The starting design is a nanobody directed at a DUF1330 domain-containing protein from Pseudomonadota. All structures and outcomes here are computed, and real binding may differ.

Target sequence: MTAFYIGQHEIDDEAAFADYLKQTRPFIEKHGGRYLTKAGTHEMLEGPRPSRVVVVEFPSKRAIKDWYNDPGYRPLIAKRHAAARSVMIAVEGQ

Starting nanobody, numbered sequentially along the chain: QVQLQESGGGLVQAGGSLRLSCAASGSSFIVLTFGWYRQAPGKEREFVAAITYDGDAGYADSVKGRFTISRDNAKNTVYLQMNSLKPEDTAVYYCAVRLLSGRGRLYWGQGTQVTVSS

A model of the two together, with the target as the first chain:
């Protein structure tokens, strides 16, 4: 069953976060992730506006967890924490 | 909230080593990630290294292989071992923390000067 990673980021350091995104893309793709949304196009219906919203389709919720736990990705988590405040969600599709 | 105290800065010759420390204190908090940033005169603050609660460490390319970040969770303290120092490493080094609450801003220390003479 397909699943979705949803990332919401409030960016504190634009240069560091941009580097994080560049380095992260190969790991998302390695685990079968496909980016679904165009950067910078989110509009708020309610609530505080995050700097960045990312939606990625994966083959399964397990694939999202395998990406998140990939040893090559783990150091990038440290970089992301330094660059941004993040809410990161994994949810099953129908 | 959280107070940060850096120490260990100073003057060192090129090729030398320094070890920076930063202790986090306050009430009822857990540090999700410690970071080190630096700012040279006339330049923007730049990322140096960060380490998560689980011990996963990330580095800027300019310091990889020369700097090692580590943390002691029991003491709420982060360390930066800086080896093979170069004049280009001269900067004020800042400790920063991201708290486990996840939505909080970074908390910053006051900085410690590192000067590397040629």
């Amino acid at each position: 069953m397909t699943a979705f990673y949803i990332g919401q980021h409030e960016i504190d350091d634009e240069a560091a976060f941009a580097d994080y995104l560049k380095q992260t893309r190969p790991f998302i793709e390695k685990h079968g992730g496909r980016y679904l949304t165009k950067a910078g196009t989110h509009e708020m219906l309610e609530g505080p506006r995050p700097s960045r919203v990312v939606v990625v389709e994966f083959p399964s919720k397990r694939a999202i967890k395998d990406w998140y736990n990939d040893p090559g990705y783990r150091p990038l988590i440290a970089k992301r924490h330094a660059a941004a405040r993040s809410v990161m969600i994994a949810v099953e599709g129908q | 909230q959280v107070q940060l105290q850096e120490s260990g800065g100073g003057l060192v010759q090129a090729g030398g080593s320094l070890r920076l420390s930063c202790a986090a204190s306050g009430s009822s908090f857990i540090v999700l990630t410690f970071g080190w940033y630096r700012q040279a005169p006339g330049k923007e603050r730049e990322f140096v290294a960060a380490i998560t609660y689980d011990g996963d460490a990330g580095y800027a390319d300019s310091v990889k292989g020369r700097f090692t970040i580590s943390r002691d969770n029991a003491k709420n303290t982060v360390y930066l071992q800086m080896n093979s120092l170069k004049p280009e490493d001269t900067a004020v080094y800042y400790c920063a923390v991201r708290l486990l609450s996840g939505r909080g801003r970074l908390y910053w220390g006051q900085g410690t000067q590192v000067t590397v003479s040629s």

The nanobody lies along the target's helical stretch from Arg74 to Ala83. In CDR2, Asp54 and Asp56 form salt bridges with target Arg74, while Ala50 and Thr52 rest on Ala78. CDR1 meets target His81 through Leu32 and Thr33, and framework residues Tyr37 and Phe47 cover target Ala82. From CDR3, Arg98 pairs with Asp12 in a target loop and hydrogen-bonds to the backbone of His81 and Ala84, where the helix gives way to a strand.

## Variant 1: positions 52, 103 and 104

In silico, mutating threonine 52 to alanine, arginine 103 to asparagine and glycine 104 to aspartate should lower affinity sharply. Thr52 packs against target Ile77 and Ala78, while the other two only graze Arg85. The variant has no reliable pose, so the cause cannot be traced.

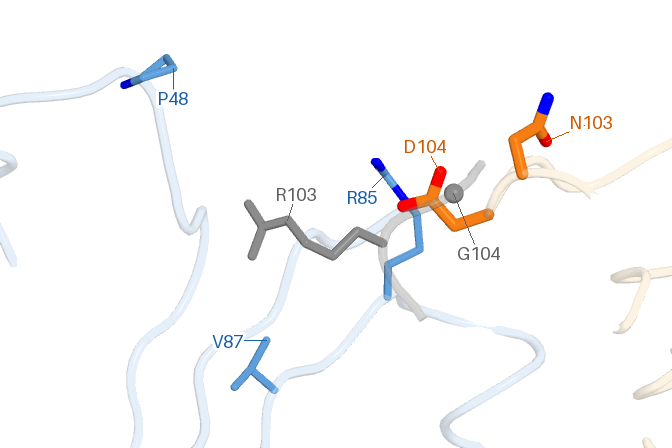
Glycine 104 to aspartate and arginine 103 to asparagine near target Arg85, with old side chains gray, new ones orange and target residues blue. Throughout, dashed lines are the polar contacts of just the one model drawn; the description keeps to bonds found in a majority of the models.

## Variant 2: positions 32, 98 and 105

There is reason to expect that leucine 32 to isoleucine, arginine 98 to tryptophan and arginine 105 to glutamine together make binding much weaker. Tryptophan cannot reproduce Arg98's salt bridge to target Asp12, but without a trustworthy pose or separate mutations, that explanation is tentative.

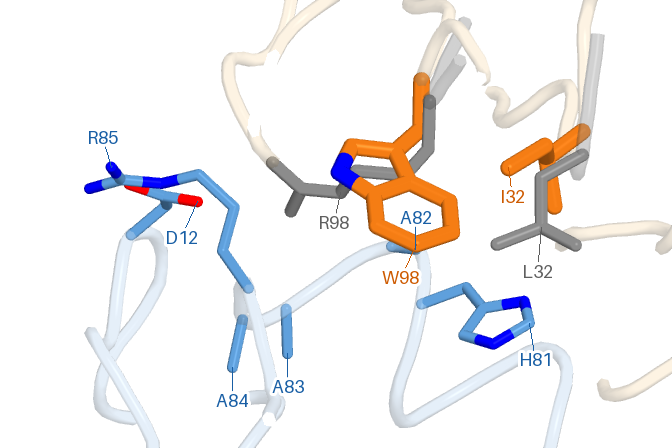
Arginine 98 to tryptophan and leucine 32 to isoleucine near target Asp12 and His81.

## Variant 3: positions 32, 102 and 106

Combining leucine 32 to glycine, glycine 102 to proline and leucine 106 to lysine is predicted to be favorable for binding. Leu106 hardly reaches the target, whereas lysine hydrogen-bonds to the backbone of Ala82, plausibly a good partner at a helix end. Position 32 gives up target His81, which Arg98 now packs against, and Pro102 only brushes Arg85. The credit cannot be divided, and all three mutations enter the working design.

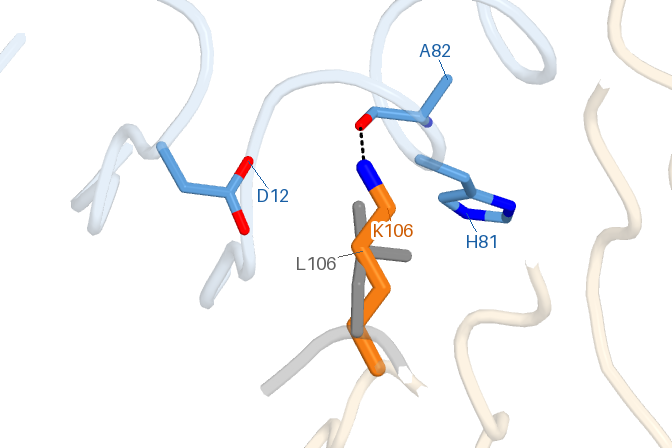
Leucine 106 to lysine near target Asp12, His81 and Ala82.

## Variant 4: position 98

What arginine 98 to tyrosine does in the model is greatly reduce binding. The ring still packs on target His81 and Arg85 and finds a hydrogen bond to the Ser86 backbone. This apparently cannot replace arginine's bonds to Asp12 and the backbone of His81 and Ala84.

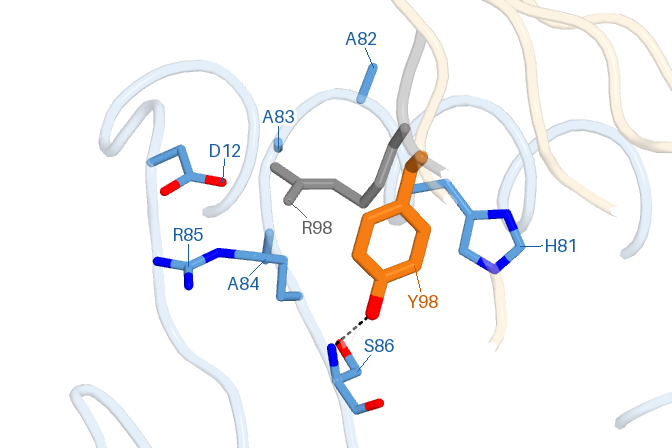
Arginine 98 to tyrosine near target Asp12, His81 and Ser86.

## Variant 5: position 98

One would expect the arginine 98 to glycine variant to bind more weakly than the working design. Position 98 loses all steady contact. Nanobody Leu100 picks up target His81, and Pro102 engages Arg85 and Val87, which may explain why the penalty is smaller than with tyrosine.

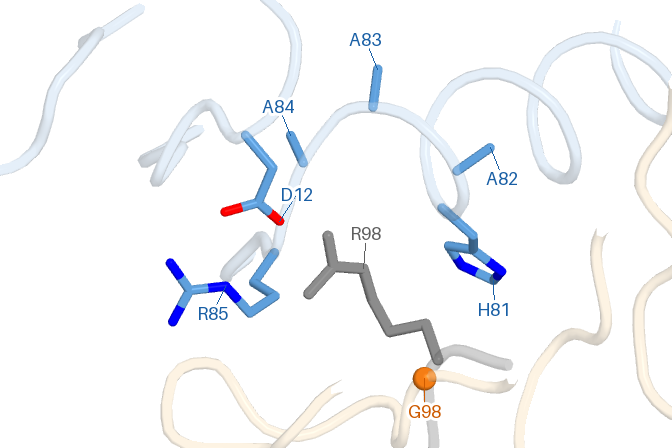
Arginine 98 to glycine near target Asp12, His81 and Ala84.

## Variant 6: positions 98 and 106

In silico, arginine 98 to leucine with lysine 106 to valine should lower affinity substantially. Leu98 merely packs on target Ala82, and Val106 has no lasting contact. Hydrocarbon side chains cannot bond to Asp12 or the backbone carbonyls here, a likely reason for the loss.

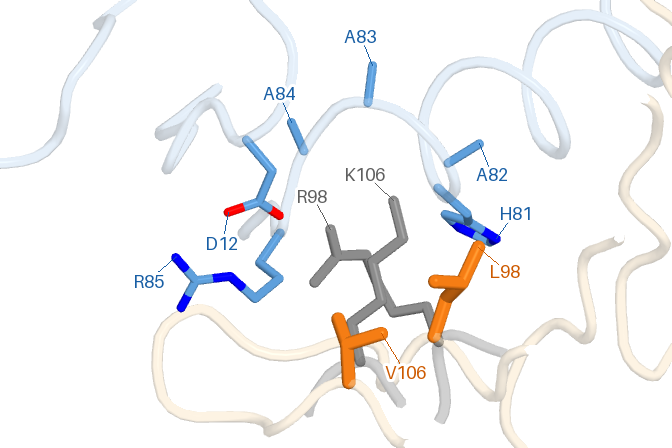
Arginine 98 to leucine and lysine 106 to valine near target Asp12 and Ala82.

## Variant 7: positions 58 and 106

Glycine 58 to leucine with lysine 106 to phenylalanine can be expected to make binding far weaker. Leucine adds packing on target Pro75 and Lys79, but phenylalanine drops the hydrogen bond to Ala82. Framework Tyr37 and Phe47 also lose their hold, suggesting that the added bulk shifts the nanobody.

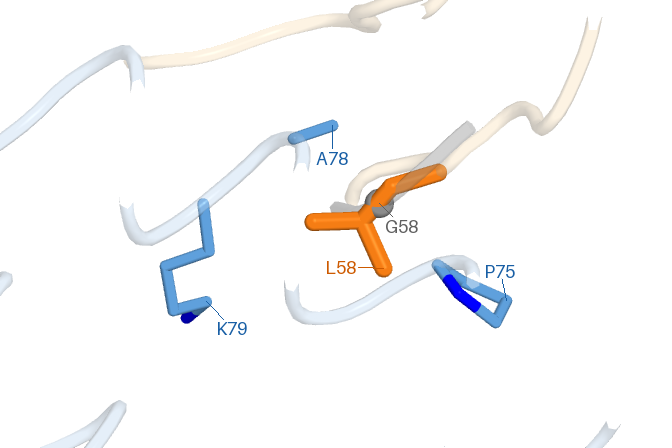
Glycine 58 to leucine near target Pro75, Ala78 and Lys79.

## Variant 8: position 104

Glycine 104 to glutamine is computed to be favorable for binding. Where glycine only skims target Arg85, glutamine packs along it and hydrogen-bonds to the Ser86 backbone. Its length and amide tip seem suited to this strand, and it joins the working design.

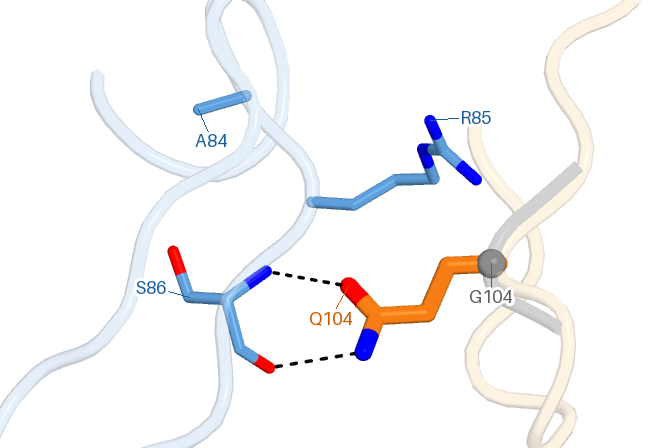
Glycine 104 to glutamine beside target Arg85 and Ser86.

## Variant 9: positions 51 and 104

The modelled effect of isoleucine 51 to tryptophan with glutamine 104 to serine is to cut binding steeply. Serine, probably too short, loses the packing on target Arg85 and the bond to Ser86. Trp51 makes no steady contact, though its bulk could disturb the nanobody itself. A new salt bridge from Lys106 to target Asp12 does not compensate.

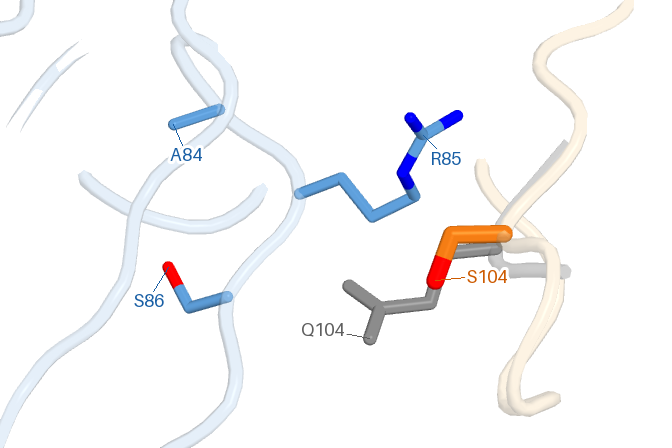
Glutamine 104 to serine beside target Arg85 and Ser86.

## Variant 10: positions 52 and 58

One would expect the variant with threonine 52 to valine and glycine 58 to tyrosine to bind much more weakly. Valine keeps threonine's packing on target Ile77 and Ala78. Tyr58 bonds to Asp19 and packs on Pro75, Leu76 and Lys79, yet neighboring Tyr59 loses its backbone hydrogen bond to target Lys79. The ring may be too large, although valine could contribute.

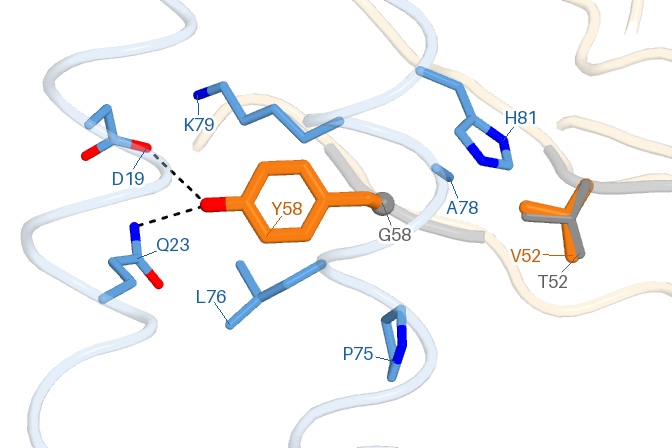
Glycine 58 to tyrosine and threonine 52 to valine near target Asp19, Pro75 and Lys79.

## Variant 11: position 28

In silico, serine 28 to threonine should not appreciably alter affinity. Neither side chain at this CDR1 position makes steady contact with the target, and Ser28 stays.

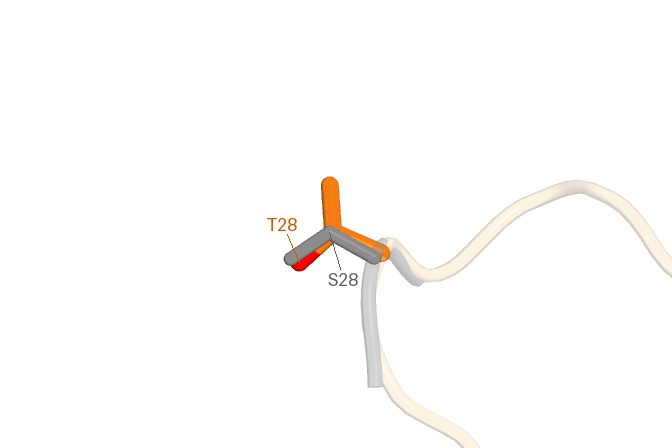
Serine 28 to threonine, with no target residue close enough to draw.

## Variant 12: positions 52, 104 and 106

There is reason to expect that threonine 52 to valine, glutamine 104 to tryptophan and lysine 106 to asparagine weaken binding considerably. The original residues engage target Ile77 and Ala78, Arg85 and Ser86, and Ala82, respectively. No dependable pose emerges to show which change matters.

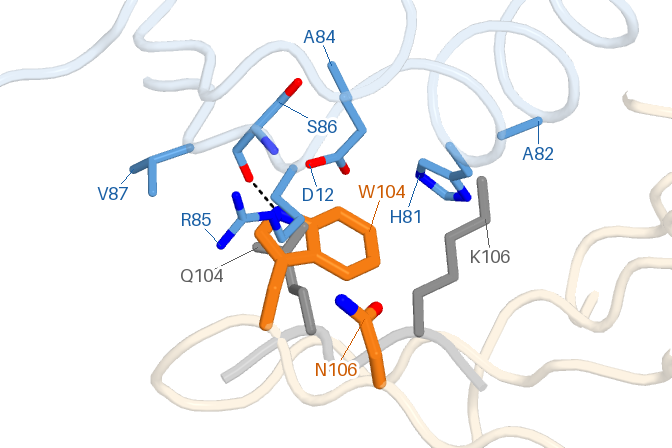
Glutamine 104 to tryptophan and lysine 106 to asparagine near target Ala82, Arg85 and Ser86.

## Variant 13: positions 57 and 98

Alanine 57 to serine with arginine 98 to leucine is predicted to be highly unfavorable for binding. Serine, like alanine, just brushes target Pro75 and Ala78. Leucine packs on His81 and Arg85 but forfeits arginine's salt bridge and hydrogen bonds, making it the likelier cause.

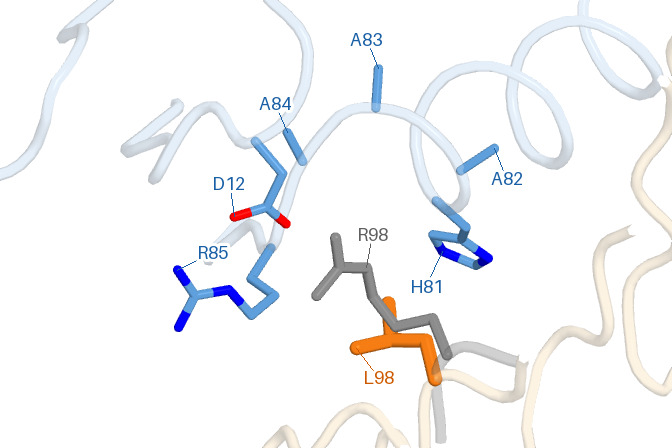
Arginine 98 to leucine near target Asp12, His81 and Arg85.

## Variant 14: positions 53 and 58

What tyrosine 53 to arginine and glycine 58 to aspartate do, by prediction, is boost binding. Position 53 has no steady contact either way. Asp58 packs on target Pro75 and Lys79 and forms a salt bridge with the latter, while nanobody Lys64 no longer sits near that like charge. Nanobody Phe47 also gains target Ala16, and Lys106 pairs with Asp12. A compact acid beside Lys79 is the probable benefit, though it is not tested alone. Both mutations are carried forward.

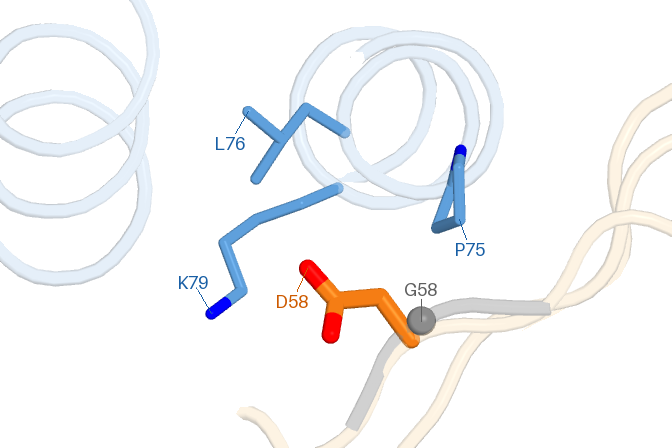
Glycine 58 to aspartate near target Pro75 and Lys79.

## Variant 15: position 57

One would expect the alanine 57 to threonine variant to bind far more weakly than the working design. Its own contact with target Pro75 and Ala78 stays marginal, but Asp58 loses its packing on Pro75 and Tyr59 its backbone bond to Lys79. Branching next to the backbone may distort this part of CDR2.

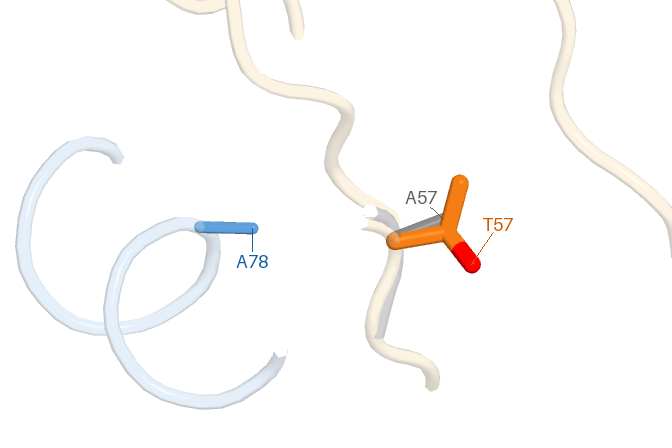
Alanine 57 to threonine near target Ala78.

## Variant 16: position 57

In silico, alanine 57 to asparagine should leave affinity about the same. It too only grazes target Pro75 and Ala78, and the neighboring contacts survive. This suggests that threonine's problem is shape more than size. Ala57 is retained.

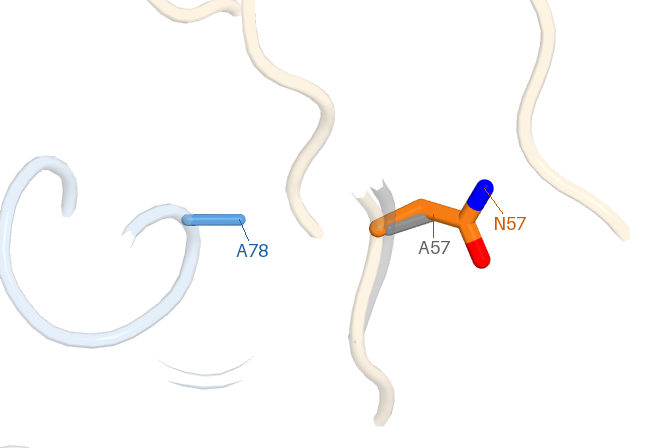
Alanine 57 to asparagine near target Ala78.

## Variant 17: positions 54 and 56

Aspartate 54 to arginine with aspartate 56 to tryptophan can be expected to make binding neither stronger nor weaker. The salt bridges to target Arg74 vanish, and Arg54 finds no steady partner, but Trp56 packs on Arg74 and Ile77. Either that packing offsets the loss or the bridges contribute little. The aspartates stay.

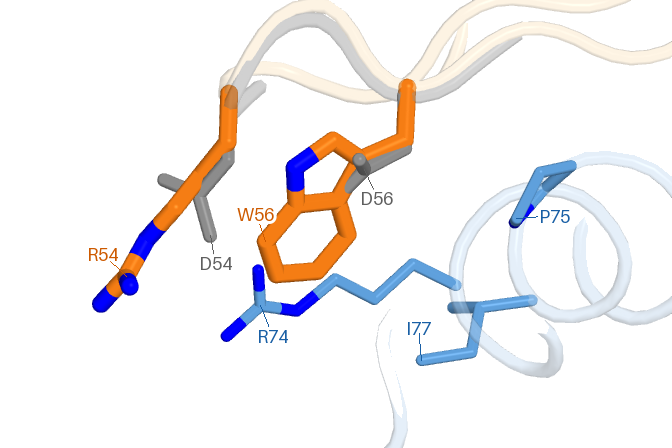
Aspartate 56 to tryptophan and aspartate 54 to arginine near target Arg74 and Ile77.

## Variant 18: position 50

Alanine 50 to serine is computed to be very unfavorable for binding. Packing on target Ala78 becomes a hydrogen bond to its backbone, while nanobody Phe47 loses target Ala16, Lys79 and Ala82. A hydroxyl seems to disrupt this close, largely nonpolar fit.

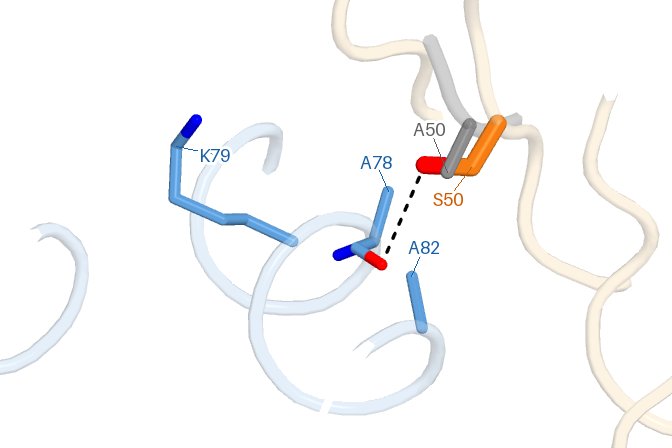
Alanine 50 to serine near target Ala78, Lys79 and Ala82.

## Variant 19: position 98

What arginine 98 to alanine does in the model is reduce binding markedly. Alanine scarcely reaches target His81, and arginine's bonds are gone. Nanobody Gln104 also lets go of target Arg85 and Ser86, despite a new backbone bond from Pro102 to Arg85. Arg98 may therefore help position CDR3 as well.

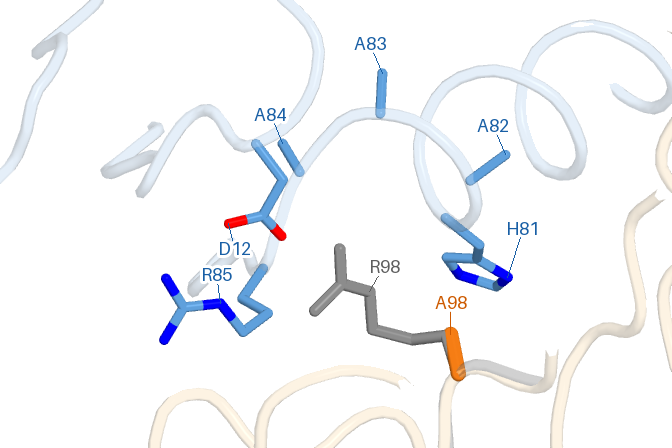
Arginine 98 to alanine near target Asp12, His81 and Ala84.

## The resulting design and what the target favors

The best design is variant 14, which carries Gly32, Arg53, Asp58, Pro102, Gln104 and Lys106. It has a confidently modelled interface and is predicted to bind far better than the start.

Its sequence: QVQLQESGGGLVQAGGSLRLSCAASGSSFIVGTFGWYRQAPGKEREFVAAITRDGDADYADSVKGRFTISRDNAKNTVYLQMNSLKPEDTAVYYCAVRLLSPRQRKYWGQGTQVTVSS

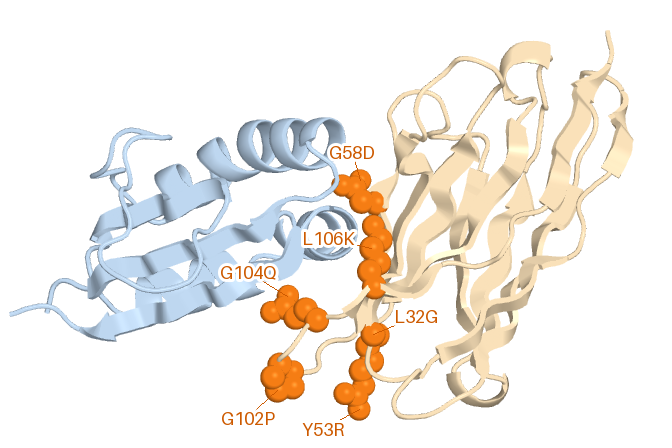
The whole complex, with the target pale blue, the nanobody pale orange and side chains that differ from the start as orange spheres.

The predictions favor long, polar side chains in CDR3. Arginine at 98 has the clearest support: it ties target Asp12 to the backbone of His81 and Ala84, and every replacement tried fares worse. Glutamine at 104 reaches the strand at Arg85 and Ser86. Lysine at 106 serves Ala82 and Asp12, though it is only ever changed alongside other positions.

Along the helix, the predictions favor a close fit: alanine at 50 against target Ala78, probably aspartate at 58 beside Lys79, and undisturbed contacts from nanobody Phe47 and Tyr59. The acids facing target Arg74 appear replaceable. They disfavor serine at 50, threonine at 57 and, less certainly, bulky residues at 58. A new contact seems to be of little use when it displaces those of its neighbors.